# Designing a minibinder for an E2 enzyme

The target is an E2 ubiquitin-conjugating enzyme from a bilaterian animal, possibly a single domain of the full protein.

Target sequence: MSSTNSTSQSALLLKRQLQDLKRSPVEGFSAGLRGDVEDIYKWEVVVLGPPDTPYEGGVFRATLDFPVDYPQRPPKMRFTSKIWHPNIDINGNVCISILHEPGDDRYGYEKPEERWLPVHTVETILLSVISMLADPNYESPANVDAAKMLRENYPAFKKKVAECVRRTQEEI

Starting 68-residue helical binder: VPSAEDGPSGRMLRRRVRDLLARKAREGTSLAETGRIFRRLMEALRFFPEAIREALRRIYREYAREHA

Backbone model:
Amino acid sequence: MSSTNSTSQSALLLKRQLQDLKRSPVEGFSAGLRGDVEDIYKWEVVVLGPPDTPYEGGVFRATLDFPVDYPQRPPKMRFTSKIWHPNIDINGNVCISILHEPGDDRYGYEKPEERWLPVHTVETILLSVISMLADPNYESPANVDAAKMLRENYPAFKKKVAECVRRTQEEI
Amino acid sequence: VPSAEDGPSGRMLRRRVRDLLARKAREGTSLAETGRIFRRLMEALRFFPEAIREALRRIYREYAREHA
């Protein structure tokens, strides 16, 4: 089948990107293969809440699920720790433009250069997630209630995030 | 060349573990239960650099000696 060679190239690229992260870690993250599978396409990520944000002190768990034709299409990133954020939906899916395919009608309002490009790596994804946590986009939220709370009742937003942070430390 | 334990991730995790242990001491949580919580946290952190993980273990060992 014609897709077999692209699948092999995707797996080799992912192995290289994982090794690169182990040699030169992105501060605030760790990444590895999920422990119950030996599948290079399924990663576990831990995201530390950035300093000087409401998320500070949090140890948030997430998964990355890569398509077989990576890097042509982006991975899907999902927080498995509960987290309250305008750009993370209620099921934990990370909804930022870098993870959106060009031509996806749901995101037709985004500029094509802001969407996924095959030049992106796991490192660039993780850096974008740090930026999202530090500077939420509440103009086009995935969680409307979180965006409204952040805009209109910041003390309540902080309280809800603080509970998420506390839970990450004890309910892993 | 700075050690990983002294970088931003290492500093954040060391502070977090100290805060966790201080809270468990205040709550009167048994050393056995606190140890179970610490082991679960270390499993979640298994892909962080070993220098960071060993620094966290040192903090726990000091706590365990003080609360034995």

The target site spans strands (including F29 to L33, E44, V46, L48 and V59), nearby loops (including E27, G28, G57 and I172) and a helix bearing Q169 and E170. Every structure and binding outcome here is computed, not measured.

Each mutant is made from, and compared with, the current lead, initially the starting binder. Below, residues belong to the binder unless marked as the target's.

## Mutant 1

The replacements are P to L at position 8, L to Y at 13, L to F at 20 and R to Y at 40. P8, L13 and L20 rest on target E27, L48 and E170 respectively; R40 grazes target E170 and I172. Is a gain or a loss in binding predicted?

Result: A large loss. No reliable pose emerges. The bulkier side chains may crowd the first helix's face, but no single replacement can be blamed.

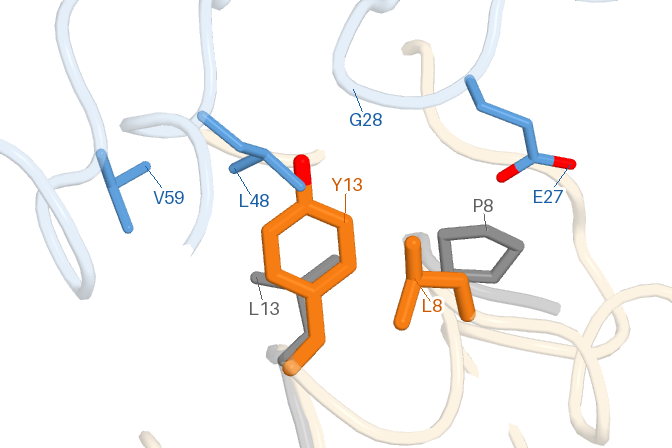
L to Y at 13 and P to L at 8, overlaid on the earlier pose near target E27 and L48, with old side chains gray, new ones orange and target residues blue. Only one of the repeated predictions is pictured each time, with dashes for its possible hydrogen bonds; the text goes by what most predictions agree on, which may be fewer bonds.

## Mutant 2

F to H at position 47 changes a loop residue lying against target A31 and G32. Is it correct that this mutant is predicted to outperform the current lead?

Result: Correct, and it becomes the lead. H47 keeps those contacts and adds hydrogen bonds to target E44 and the target's L33 backbone. Its ring nitrogens probably suit this polar strand surface, where F cannot form such bonds.

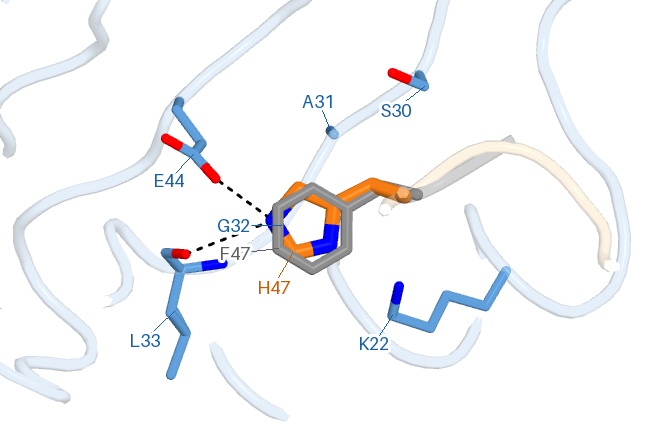
F to H at 47, with target A31, G32, L33 and E44.

## Mutant 3

The replacements are P to K at position 8, R to L at 40, R to K at 46 and H to E at 47. P8 touches target E27, R40 brushes target I172, and both R46 and H47 bond with target E44. True or false: predicted binding stays about equal?

Result: False; it is far worse, with no trustworthy pose. E47 may repel target E44, though it is not tested alone.

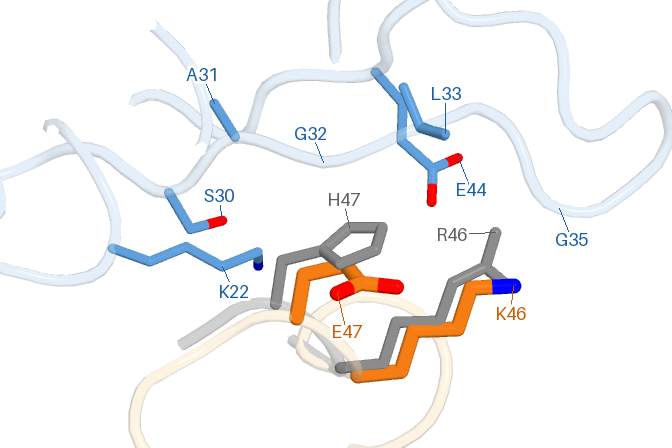
H to E at 47 and R to K at 46, overlaid on the earlier pose near target E44.

## Mutant 4

Here P goes to Q at position 8, R to H at 23, K to Q at 24 and R to T at 40. R23 and K24 form salt bridges with target E170, while P8 meets target E27 and R40 skims target I172. Should we expect a gain or a loss?

Result: A loss. Q8 reaches target E27 and P51, and T40 sits against target I172, but both salt bridges to target E170 vanish, plausibly outweighing those additions.

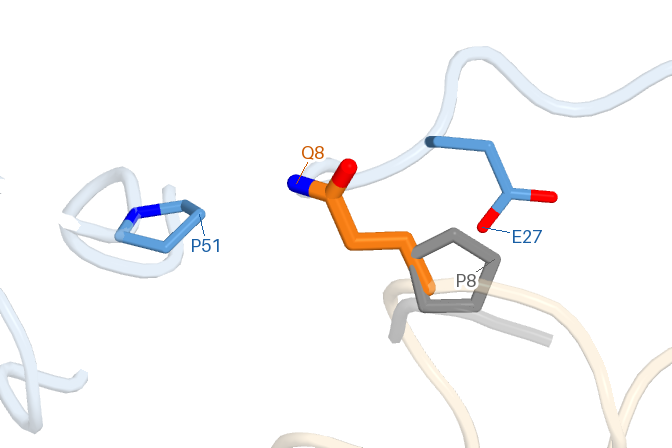
P to Q at 8, with target E27 and P51.

## Mutant 5

R to A at position 40 shortens a second-helix residue that only grazes target E170 and I172. Is it correct that predicted binding improves?

Result: Incorrect; it falls sharply, and the pose becomes unreliable. Such light contacts do not explain so large an effect.

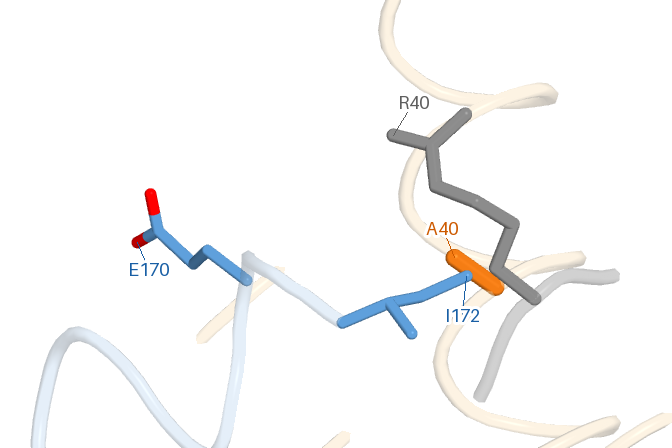
R to A at 40, with target E170 and I172.

## Mutant 6

S to T at position 9 alters a residue that hydrogen-bonds to target E27 and the target's G28 backbone. True or false: the mutant and the current lead are predicted to bind about equally?

Result: True, and the lead stands. T9 makes the same bonds, presumably because it retains the hydroxyl.

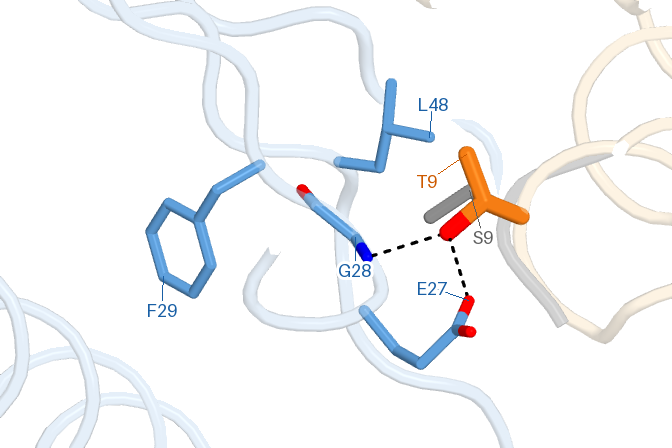
S to T at 9, with target E27 and G28.

## Mutant 7

R to Y at position 23 replaces a salt-bridge partner of target E170. Is the predicted effect a gain or a loss?

Result: A large loss. Y23 finds no lasting contact, suggesting that the acidic target residue needs the reach and positive charge of R.

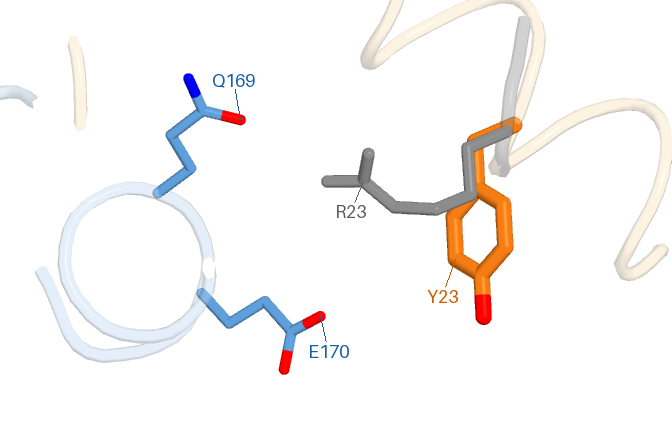
R to Y at 23, with target Q169 and E170.

## Mutant 8

R to Q at position 46 changes the loop residue that forms a salt bridge with target E44. Is it correct to expect this mutant to beat the current lead?

Result: Incorrect; it underperforms. Q46 still hydrogen-bonds to target E44, but a neutral bond appears a poor substitute for paired charges.

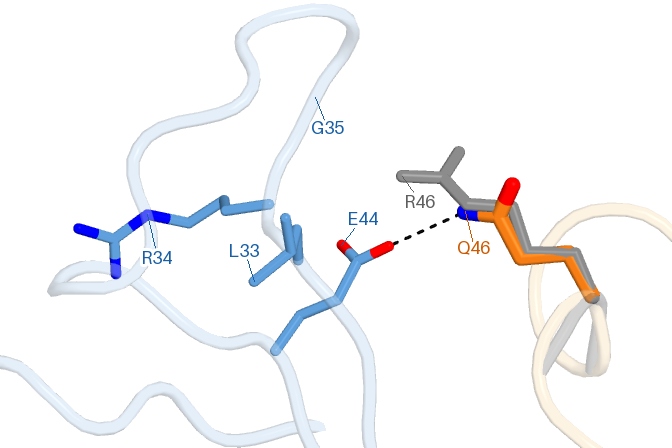
R to Q at 46, with target E44.

## Mutant 9

The replacements are E to G at position 5, S to T at 9, R to I at 16 and R to K at 40. E5 has no stable contact, S9 bonds to target E27 and G28, R16 lies on target G57 and Q169, and R40 brushes target E170 and I172. True or false: predicted binding is about unchanged?

Result: False; it is far better, and all four replacements enter the new lead. I16 adds target V59 to the old contacts, K40 settles against target I172, T9 keeps its bonds and G5 stays clear. Nonpolar packing by I16 is a plausible cause, but only the replacement at 9 has been isolated, and it was neutral.

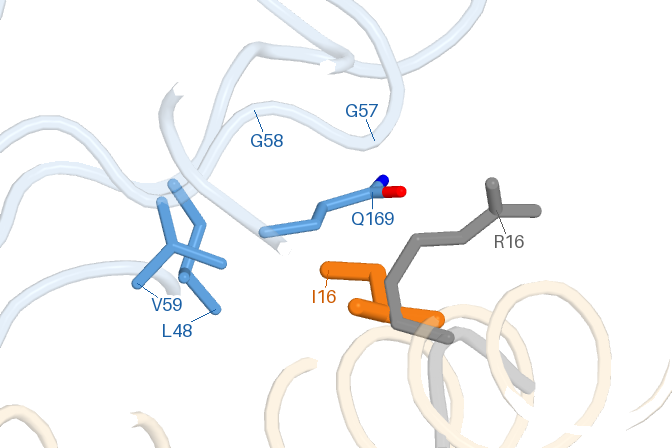
R to I at 16, with target G57, V59 and Q169.

## Mutant 10

Along the first helix, L goes to I at position 13, I to A at 16, L to I at 20 and R to S at 23. L13 touches target L48, I16 covers target G57, V59 and Q169, and L20 and R23 engage target E170. Is a gain or a loss expected?

Result: A large loss. I13 retains target L48 and I20 moves to target Q169, but A16 hardly reaches the surface, S23 disengages and T9 loses target E27. The shortened side chains probably loosen the helix's hold, despite a new salt bridge from R15 to target E56.

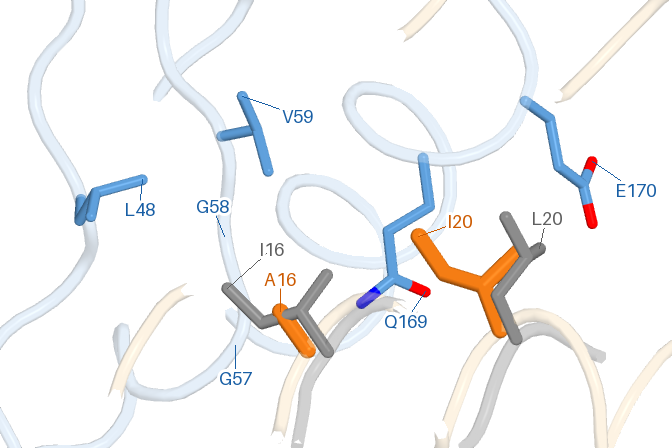
I to A at 16 and L to I at 20, with target G57, V59, Q169 and E170.

## Mutant 11

K to I at position 40 removes the charge from a residue resting on target I172. Is it correct that the mutant is predicted to bind better?

Result: Incorrect; it is on par and is not kept. I40 makes the same contact, so hydrocarbon packing seems to matter more here than charge.

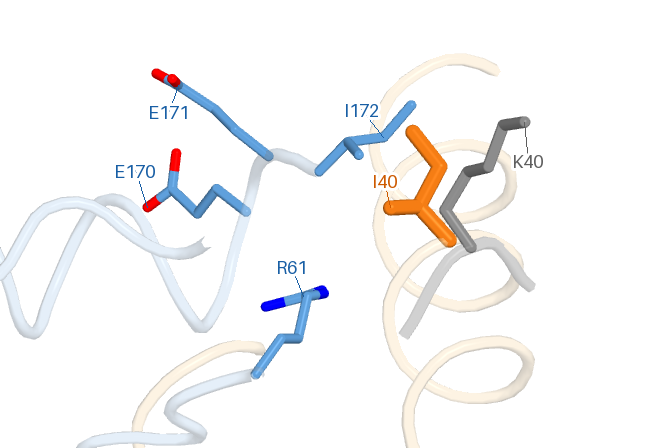
K to I at 40, with target I172.

## Mutant 12

M to Q at position 12 makes a neighbor of target L48 polar. True or false: predicted binding is about equal?

Result: True, so the lead is unchanged. Q12 retains target L48, touches target P51 and hydrogen-bonds to the target's G49 backbone. The cost of shedding water from its amide may offset these additions.

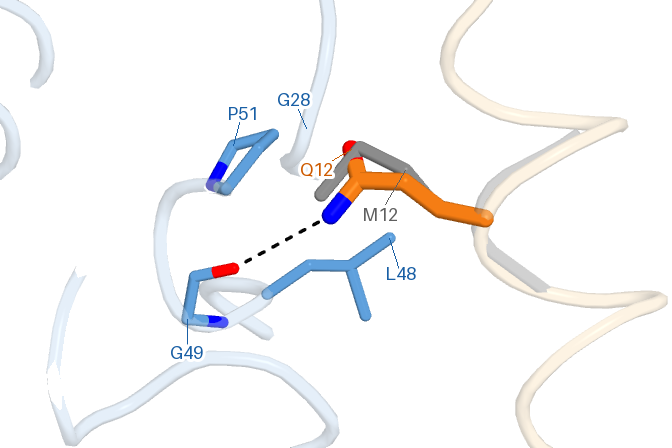
M to Q at 12, with target L48, G49 and P51.

## Mutant 13

H to S at position 47 removes the ring that lies on target A31 and G32 and bonds to target E44. Is a gain or a loss predicted?

Result: A loss. S47 only skims the strand and lacks the hydrogen bond. It is polar, but apparently too short.

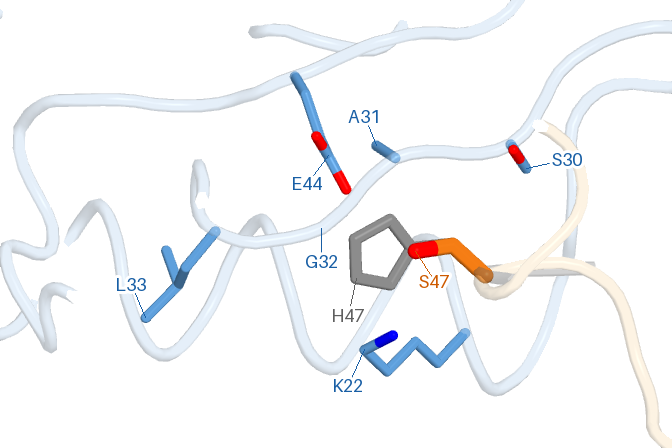
H to S at 47, with target A31, G32 and E44.

## Mutant 14

M to F at position 12 puts a ring where a flexible chain meets target L48. Is it correct to expect an improvement?

Result: Incorrect; the mutant underperforms. F12 touches target P51 instead of target L48. The rigid ring probably cannot settle where both M and Q fit.

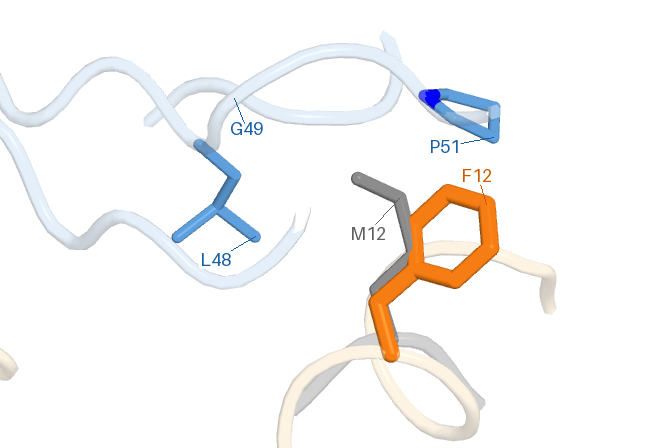
M to F at 12, with target L48 and P51.

## Mutant 15

The replacements are P to S at position 8, L to Y at both 41 and 45, and R to N at 46. P8 contacts target E27, L41 rests on target V59, L45 grazes target V46 and V59, and R46 pairs with target E44. True or false: predicted binding holds level?

Result: False; it is far worse, without a dependable pose. Crowding by the rings and removal of the charge at 46 could both contribute.

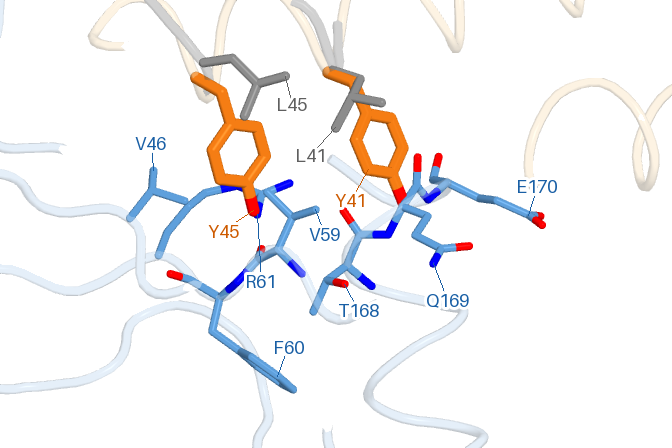
L to Y at 41 and 45, overlaid on the earlier pose near target V46 and V59.

## Mutant 16

Here T goes to A at position 9, R to P at 23, I to L at 37 and F to M at 48. T9 bonds to target E27 and G28, R23 bonds to target Q169 and E170, and I37 brushes that same pair. F48 covers target F29, S30, V46 and L48. Do the predictions show a gain or a loss?

Result: A large loss, and the pose shifts. A9 and P23 lose their polar bonds, M48 loses target V46, and L13 leaves target L48. Proline may also disturb the helix, but the causes cannot be separated.

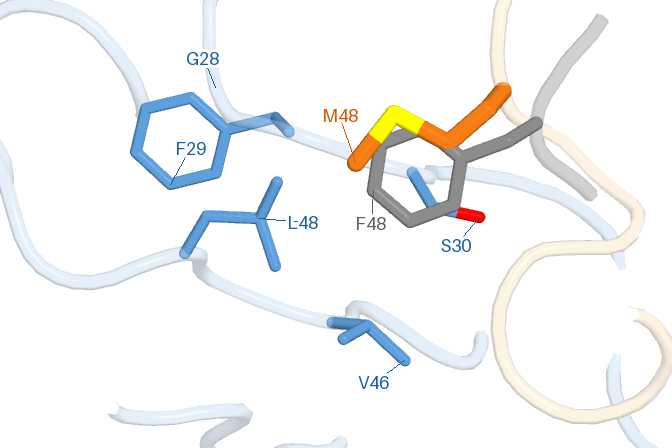
F to M at 48, with target F29, S30, V46 and L48.

## Mutant 17

The replacements are P to R at position 8, I to V at 37, K to R at 40 and H to F at 47. P8 touches target E27, I37 skims target Q169 and E170, K40 meets target I172, and H47 bonds to target E44. Is it correct that predicted binding surpasses the current lead's?

Result: Incorrect; it is on par, and the lead stays. F47 gives up target E44, while V37 contacts target E170 and R40 hydrogen-bonds to that residue's backbone. These changes may cancel out.

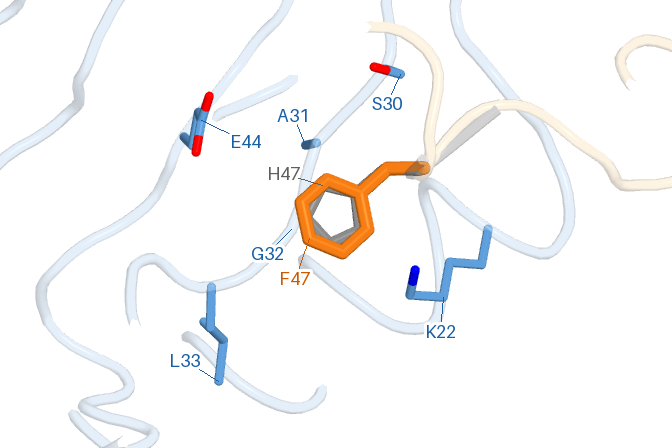
H to F at 47, with target A31, G32 and E44.

## Mutant 18

A to E at position 51 changes a third-helix residue with no persistent target contact. True or false: predicted binding is about the same?

Result: True, and the replacement is not kept. E51 also stays clear of the target, which likely explains the tie.

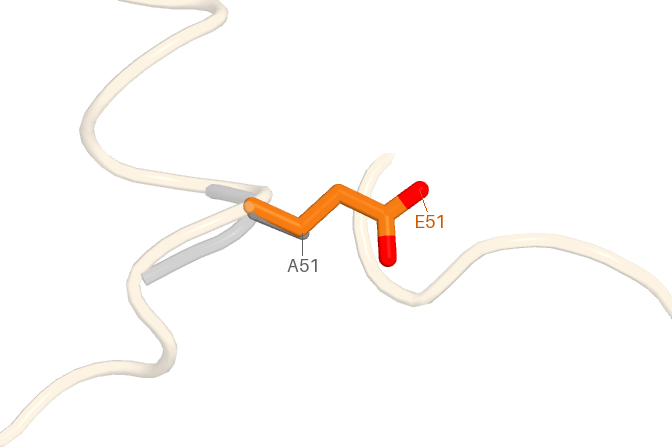
A to E at 51, with no target residue near enough to draw.

## Mutant 19

The replacements are K to L at position 24, A to D at 44, R to A at 46 and F to L at 48. K24 and R46 pair with target E170 and E44 respectively, A44 grazes target V46 and R61, and F48 spans target F29, S30, V46 and L48. Is a gain or a loss expected?

Result: A large loss, in a different pose. Both salt bridges disappear, the binder's L48 makes only glancing contact, and D44 lands near the like-charged target E27. Losing several anchors together probably displaces the binder.

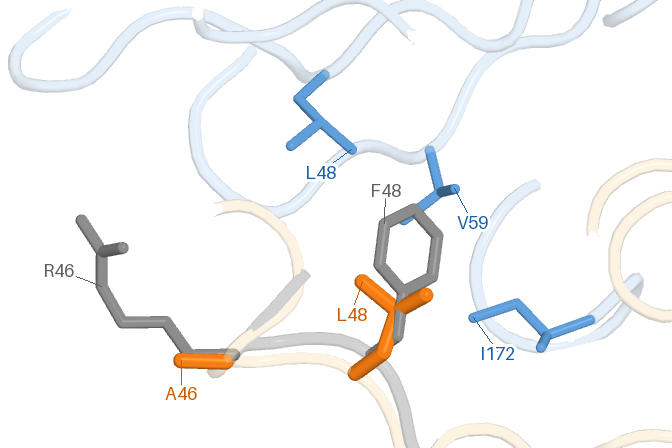
F to L at 48 and R to A at 46, with the old binder overlaid on the new pose near target L48, V59 and I172.

## What the predictions favor

Mutant 9 is the best design, with a confidently modelled interface and far better predicted binding than the start. It carries E to G at position 5, S to T at 9, R to I at 16, R to K at 40 and F to H at 47.

Final sequence: VPSAGDGPTGRMLRRIVRDLLARKAREGTSLAETGRIFRKLMEALRHFPEAIREALRRIYREYAREHA

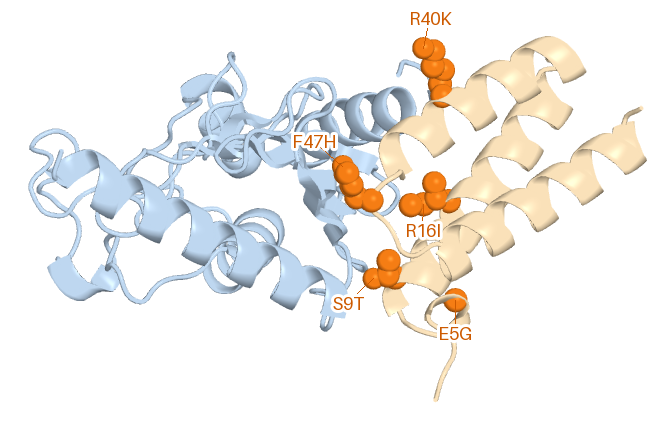
The final complex, with the target pale blue, the binder pale orange and side chains changed from the start as orange spheres.

The predictions favor a nonpolar center flanked by polar anchors. L13, I16, L41 and F48 cover the patch around target L48 and V59, although none is tested alone. Position 12 accepts flexible M or Q, and position 40 accepts K or I against target I172.

The clearest preferences are R23 opposite target E170 and R46 opposite target E44, with K24 probably supporting the former. H47 offers both a flat ring and hydrogen bonding, and S or T at 9 supplies a hydroxyl for the target's E27 and G28 loop.

Avoid neutral replacements at 23 or 46, F at 12, A at 40 and S at 47. Combined mutants also caution against new bulky rings on the contacting helices and acidic side chains near the target's glutamates.